Mutating a minibinder against an RNA-binding S4 domain-containing protein

The target is an RNA-binding S4 domain-containing protein from a Bacillota bacterium.

Target sequence: MIGEDASGHGAGGRDDPRALRRGKAVKGTVASLRLDAVASLGFGTSRTAMAEEIRRGRVKVNGVQRLDPSFAVRPSDVMSLEGRGSVRLVEVGGETRKGRTVVSLEREVRDDL

Starting binder sequence: MRTDNEIVYEILETLGEFRDAVDEGIPASAFPYVEKYLLELLKLLPPDDAEEQKEQIEYNGYRFAQ

Modelled complex:
Amino acid sequence: MIGEDASGHGAGGRDDPRALRRGKAVKGTVASLRLDAVASLGFGTSRTAMAEEIRRGRVKVNGVQRLDPSFAVRPSDVMSLEGRGSVRLVEVGGETRKGRTVVSLEREVRDDL
Amino acid sequence: MRTDNEIVYEILETLGEFRDAVDEGIPASAFPYVEKYLLELLKLLPPDDAEEQKEQIEYNGYRFAQ
Repeated sequence: MIGEDASGHGAGGRDDPRALRRGKAVKGTVASLRLDAVASLGFGTSRTAMAEEIRRGRVKVNGVQRLDPSFAVRPSDVMSLEGRGSVRLVEVGGETRKGRTVVSLEREVRDDL
Repeated sequence: MRTDNEIVYEILETLGEFRDAVDEGIPASAFPYVEKYLLELLKLLPPDDAEEQKEQIEYNGYRFAQ
């Protein structure tokens, strides 16, 4: 059981640490800065599932619908998935030994736009 | 002789490669040692750094002790 946290913030009262952790960066690696790759990391889905959401028009970047899963994202971009909230690409870091790019994301349930 | 930063990068690379492979249709059972490898890498970090990385791995959807 995930520990309950009576977080008195305005996060809607949920205890899911994946959904409402303000200020917590999620770090991972991607093979390229494609929208499907970066957003899938941020929302915790497969890249293939994210590509389908993008093609169906359920994803926006900075409030603008993007239908191309290969859309190149940049630092500070906010990616929104209908029904799942938003993530922001906070930082593009260095590359790993095999050439993957390190990225940092921050989940945001409340719309900072 | 690896630095802490090199260990962190190896963790993130391993996780990313695993996730990409599974997404491409390679079954997770083809990677039976990923969890053990990640745990061994975590042991090479200072305790506070290891805890931070474990949280990052879990936020990325990887669950230990499968």

All structures and outcomes described here are predictions, with no affinity measurements behind them.

Mutant 1. Asn60Arg, in helix 3 of the binder, ranks worse than the starting design. Asn60 rests against the target's Leu41, whereas the arginine version cannot be placed on the target with confidence. A long, charged side chain may be a poor neighbour for that leucine. The starting sequence remains the working design.

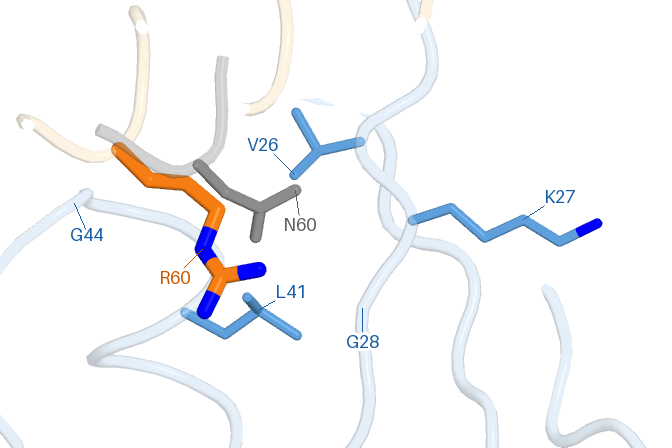
Asn60Arg, with the old side chain in gray, the new one in orange, and target residues including Val26, Lys27 and Leu41 in blue. Throughout, dashed lines are the polar contacts of just the one model drawn; some don't hold up in repeat predictions, and the text doesn't count them.

Mutant 2. Gly16Thr/Gln56Thr, in helices 1 and 3, is expected to reduce affinity sharply. In the working design, the Gly16 backbone hydrogen-bonds to target Arg100, while Gln56 bonds to the backbone of target Ala25 and Lys27 and lies against Val26. The mutant has no reliable pose. Threonine may crowd the space that glycine leaves open, or be too short to replace glutamine, but the two effects cannot be separated.

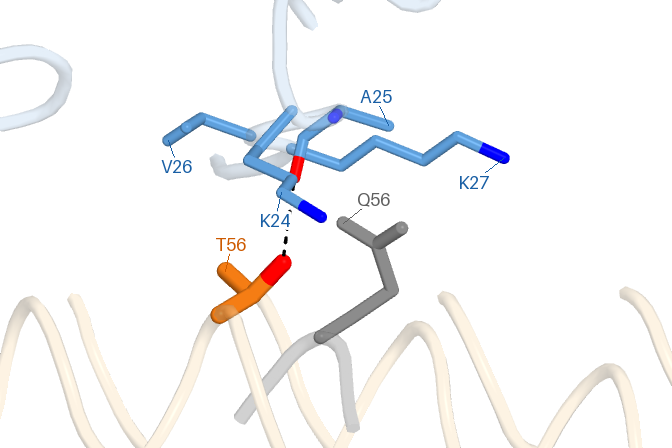
Gln56Thr beside target residues Lys24, Ala25, Val26 and Lys27.

Mutant 3. Glu17Asp/Asp23Glu, which exchanges two acids in helix 1, ranks worse. Position 17 keeps its salt bridge to target Lys98 and adds one to Arg100, and binder Arg63 now meets target Gly44. Position 23 still reaches target Arg47 and Thr48, but loses its hydrogen bonds to Ser46 and the Thr48 backbone. The shorter aspartate may fit that polar site more closely, although either mutation could be responsible.

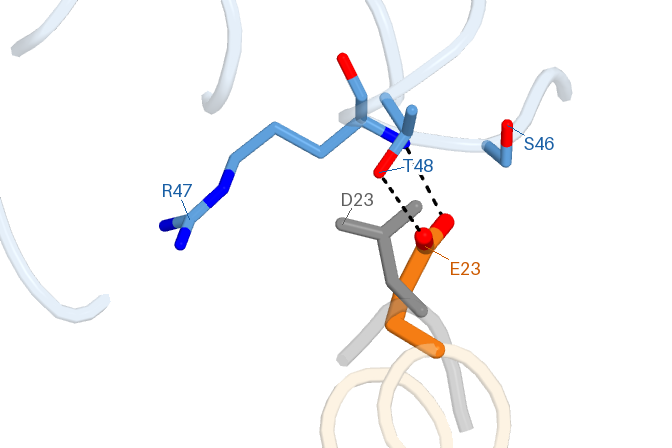
Asp23Glu with target residues Ser46, Arg47 and Thr48.

Mutant 4. With Tyr9Arg/Glu13Ala, both in helix 1, affinity is expected to fall. Tyr9 lies across target Glu95, Thr96 and Val102, and Glu13 hydrogen-bonds to target Thr96 and the Lys98 backbone. The mutant docks differently: Ala13 makes no lasting contact, and Arg9 sits against target Gly44, near the like charge of Arg84. Removing an aromatic ring and a hydrogen-bonding acid together probably loosens the hold on the original site.

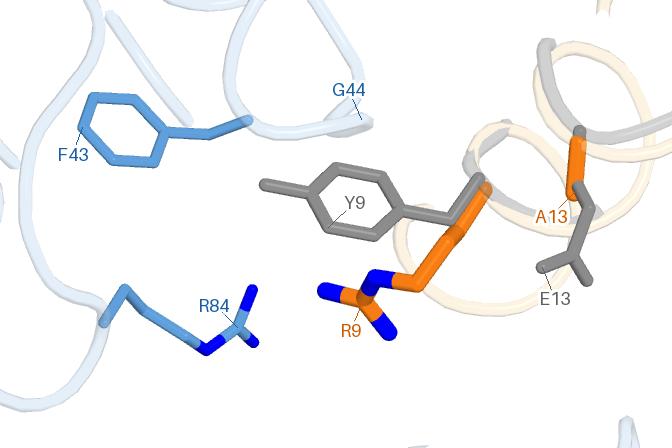
Tyr9Arg/Glu13Ala with target Phe43, Gly44 and Arg84, the old binder overlaid on the new pose.

Mutant 5. Asp23Glu/Asn60Met, in helices 1 and 3, ranks worse than the working design. The original residues engage the target's Ser46 to Thr48 stretch and Leu41, respectively, and no dependable pose emerges once they are replaced. Both positions have now appeared in more than one setback, which suggests keeping them but does not show which matters more here.

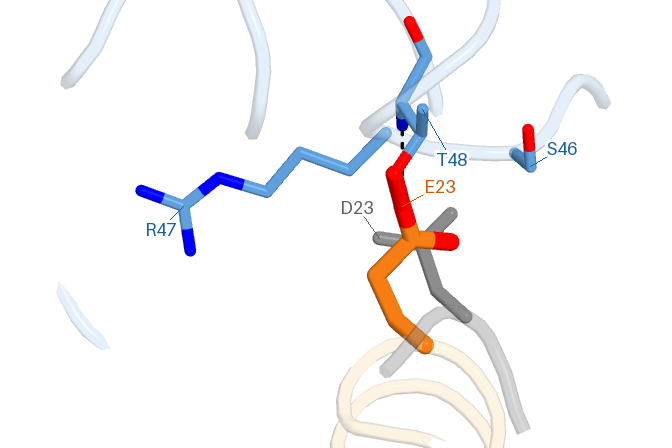
Asp23Glu next to the target's Ser46, Arg47 and Thr48.

Mutant 6. Ile7Val/Lys54Arg, a conservative pair in helices 1 and 3, ranks better and becomes the working design. Neither position touches the target consistently, before or after. The only new contact is between binder Tyr9 and target Gly94. Helix 1 may settle a little differently, but the gain cannot be assigned to either mutation.

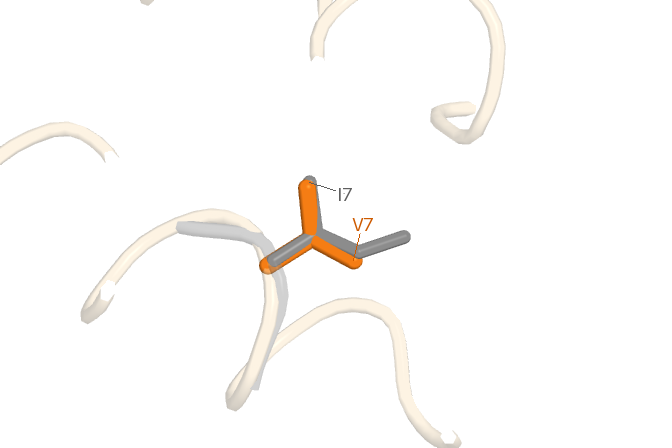
Ile7Val, with no target residue near enough to draw.

Mutant 7. Met1Gly/Tyr59Ile, at the N-terminus and in helix 3, is expected to enhance affinity, and both mutations are carried forward. Position 1 has no stable target partner in either form. Tyr59, which initially lay against target Lys24 and Val26, hydrogen-bonds to the backbone of Leu41 and Gly44 in mutant 6. Isoleucine gives up those bonds, the binder shifts, and its Arg63 bonds to the target's Leu41 backbone. Removing the bulky ring may permit a better seating, though that mutation is not tested alone.

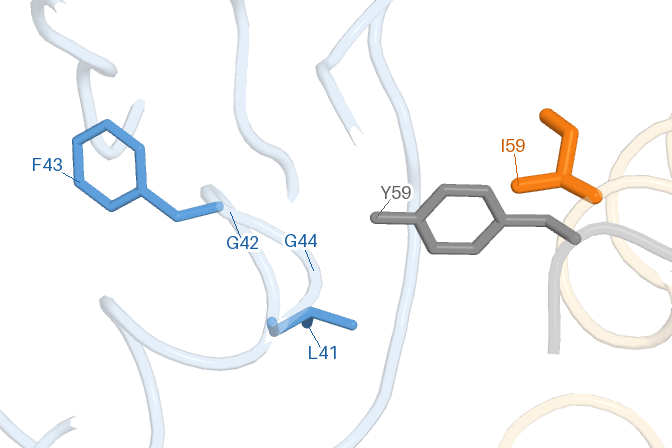
Tyr59Ile alongside target residues Leu41, Gly42, Phe43 and Gly44.

Mutant 8. Glu13His/Arg19Met, in helix 1, ranks far worse. Glu13 fits against target Thr96 and Lys98 and hydrogen-bonds to both, while Arg19 leans on target Leu41. After the mutations, the binder's placement becomes uncertain. Histidine lacks glutamate's negative charge and flexible reach, so it plausibly suits this basic loop less well, but the loss of arginine may also contribute.

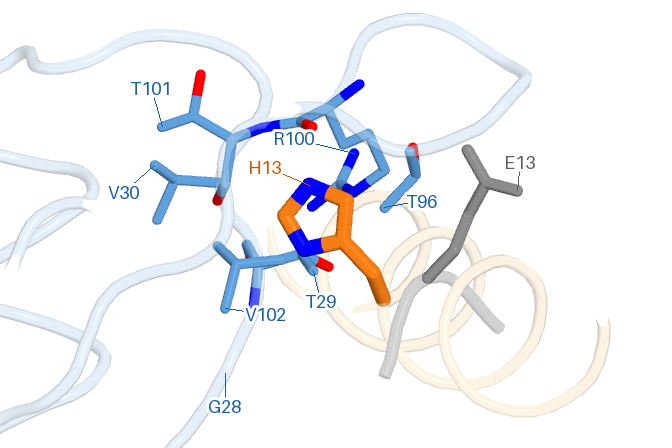
Glu13His overlaid on the earlier design's pose, among target residues including Thr29, Thr96, Arg100 and Val102.

Mutant 9. The single helix 3 mutation Glu58Phe ranks better and joins the working design. Neither side chain holds a contact with the target, so the benefit appears indirect. As the pose shifts, binder Arg19 gains a hydrogen bond to the target's Ser40 backbone, and binder Phe64 settles onto target Thr45 and Ser46. In exchange, the binder loses the Glu55 salt bridge to target Lys24 and the bonds from Asp23 and Arg63 to the backbone of target Arg47 and Leu41, respectively. Phenylalanine may alter how helix 3 sits within the binder.

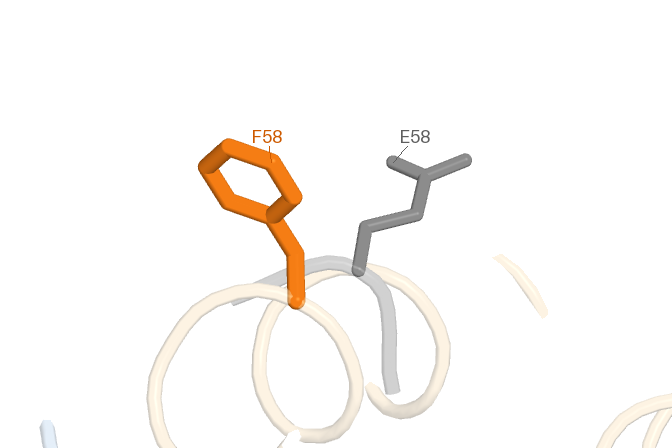
Glu58Phe, with no target residue within drawing distance.

Mutant 10. Leu44Gln, in helix 2, is expected to reduce affinity greatly. Neither residue engages the target, although binder Gln56 stops packing against target Lys27. Leucine often helps hold a helical bundle together, so a polar replacement may disturb the fold that supports the interface.

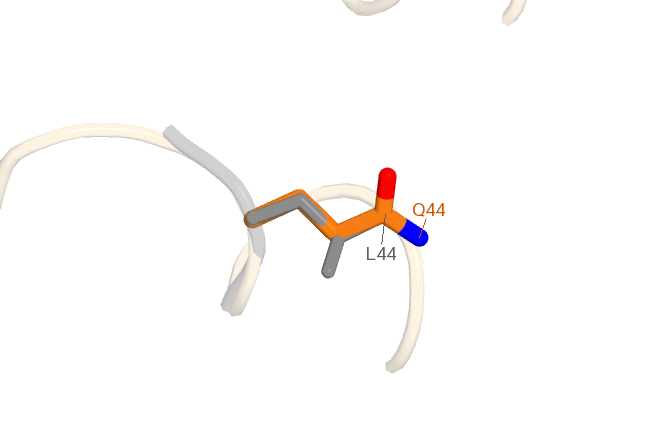
Leu44Gln, with no target residue close enough to appear.

Mutant 11. Glu40Ser/Leu44Gln, both in helix 2, ranks far worse, and neither position has a lasting target contact. Binder Arg19 loses its bond to target Ser40, and Phe64 leaves target Thr45. Meanwhile, binder Asp23 regains the target's Arg47 backbone and Ile59 meets target Val26. Leu44Gln is very costly alone, so the result says little about serine at position 40.

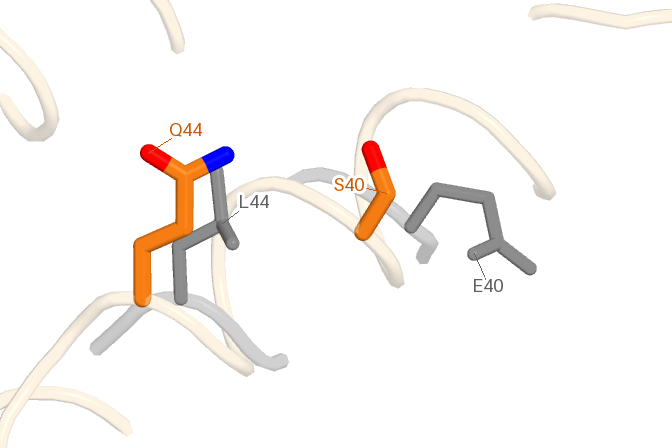
Glu40Ser/Leu44Gln, too far from the target for any of its residues to be drawn.

Mutant 12. Ala65Ser, near the end of helix 3, is expected to reduce affinity. Position 65 has no steady partner on the target, but the binder moves. Its Gln56 loses packing against target Val26 and Lys27, and its Phe64 parts from target Thr45, while its Glu17 comes to rest against target Arg100. Serine favors helices less than alanine does and may loosen this end of the binder.

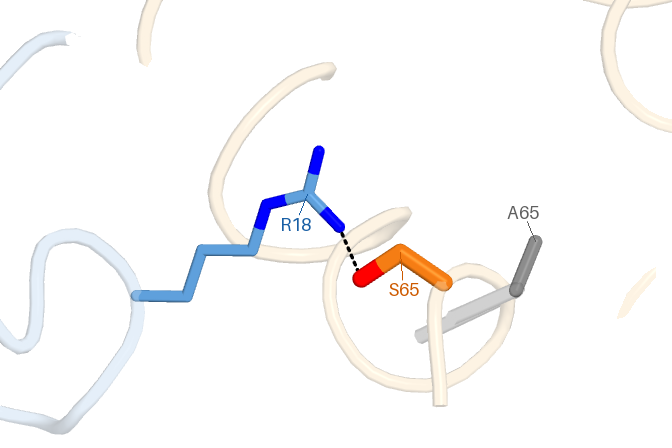
Ala65Ser with target Arg18, the old binder superimposed on the new pose.

Mutant 13. Glu24Asp/Tyr33Lys, in helices 1 and 2, ranks far worse. Neither original residue engages the target. Asp24 forms a salt bridge with target Arg47, while Lys33 finds no partner. The pose shifts, and binder Tyr9, Arg19 and Gln56 lose contacts with target Glu95, Ser40 and Val26, respectively. The new salt bridge apparently cannot offset this wider disturbance, which might stem from removing an aromatic residue that supports the fold.

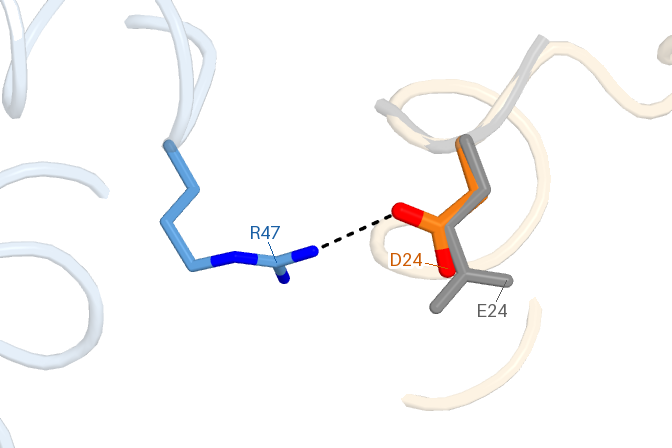
Glu24Asp and the target's Arg47.

Mutant 14. Leu44Gln/Asp48Glu, in helices 2 and 3, ranks worse. The binder shifts, but neither position makes a stable target contact, and the contacts do not explain the result. The penalty is smaller than for Leu44Gln alone, so Asp48Glu may compensate in part.

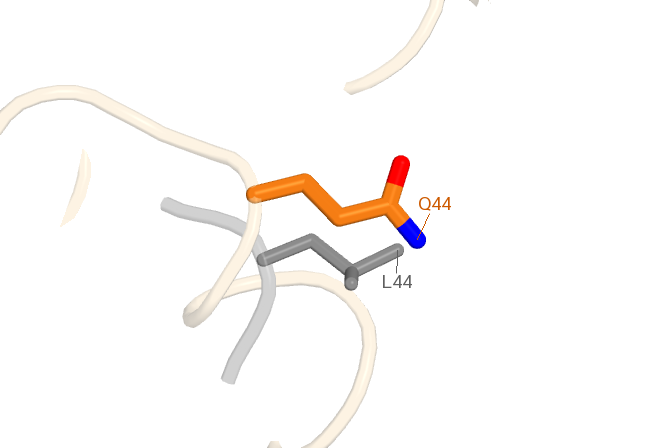
Leu44Gln on the binder, with no target residue in range.

Mutant 15. Glu24Asp/Ile26Val, in helix 1 and the following loop, ranks about the same, and the working design is unchanged. Asp24 only grazes target Arg47, position 26 remains without a target partner, and binder Ile59 gains a contact with target Lys24. Tolerance of this pair points to Tyr33Lys as the likelier source of the loss in mutant 13.

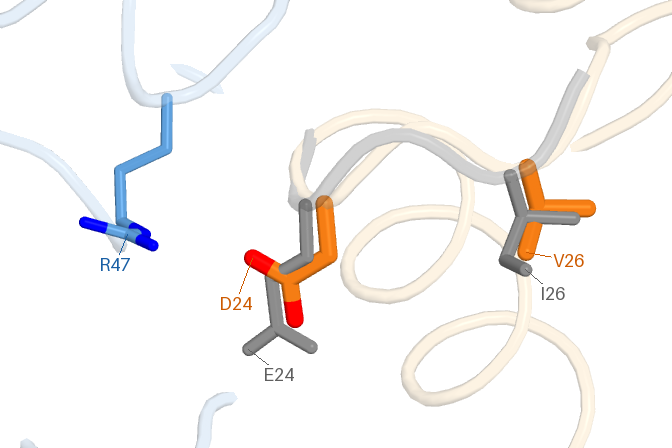
Glu24Asp/Ile26Val with target Arg47.

Mutant 16. Glu24Asp/Phe64Leu, in helices 1 and 3, is expected to reduce affinity. Phe64 covers target Thr45 and Ser46, whereas leucine keeps neither contact, and position 24 stays unengaged. In the shifted pose, binder Arg63 bonds to the backbone of target Leu41 and Gly42 and touches Gly44. Because Glu24Asp is tolerated in mutant 15, the loss of the broad aromatic ring is the more probable cause.

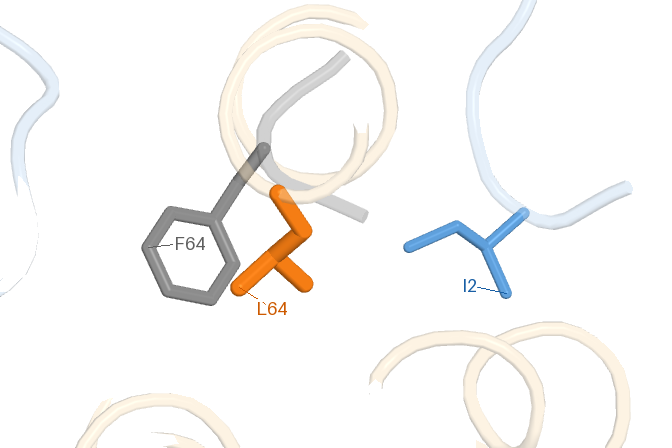
Phe64Leu with target Ile2, the old binder laid over the new pose.

The best design overall is mutant 9, which carries Met1Gly/Ile7Val/Lys54Arg/Glu58Phe/Tyr59Ile. It ranks far better than the starting design, and its interface is predicted with confidence.

Final binder sequence: GRTDNEVVYEILETLGEFRDAVDEGIPASAFPYVEKYLLELLKLLPPDDAEEQREQIFINGYRFAQ

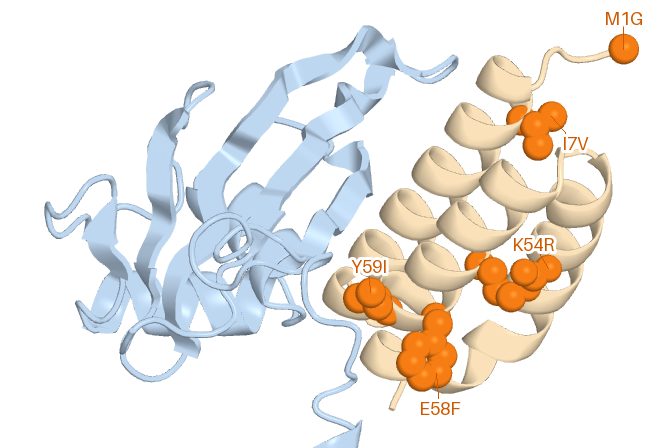
The whole final complex, with the target in pale blue, the binder in pale orange and the side chains that differ from the start as orange spheres.

Against this target, the predictions favor a binder whose first helix presents acids to a basic surface. Binder Glu10, Glu17, Asp20 and Asp23 pair with target Arg97, Lys98, Arg100 and Arg47, respectively, and Glu13 hydrogen-bonds to target Thr96 and the Lys98 backbone. Length seems to matter as well as charge, since both mutants with glutamate at position 23 rank worse, although each carries another mutation.

The same helix places an aromatic Tyr9 against target Glu95, Thr96 and Val102, a hydrophobic Leu12 against target Lys27 and Gly28, and a small Gly16 beside target Arg100. Its long Arg19 donates hydrogen bonds to the backbone of target Ser40 and Thr45. In helix 3, the predictions favor a glutamine at position 56 to reach the backbone of target Ala25 and Lys27, and an aromatic ring at position 64 to cover target Thr45 and Ser46.

The predicted gains all come from mutations whose new side chains make no steady target contact, so the positions around the interface are worth exploring while its main contacts are preserved. The predictions disfavor arginine at binder position 60, glutamine at 44, serine at 65 and probably lysine at 33, and they do not reward an extra salt bridge that comes at the cost of established hydrogen bonds and packing.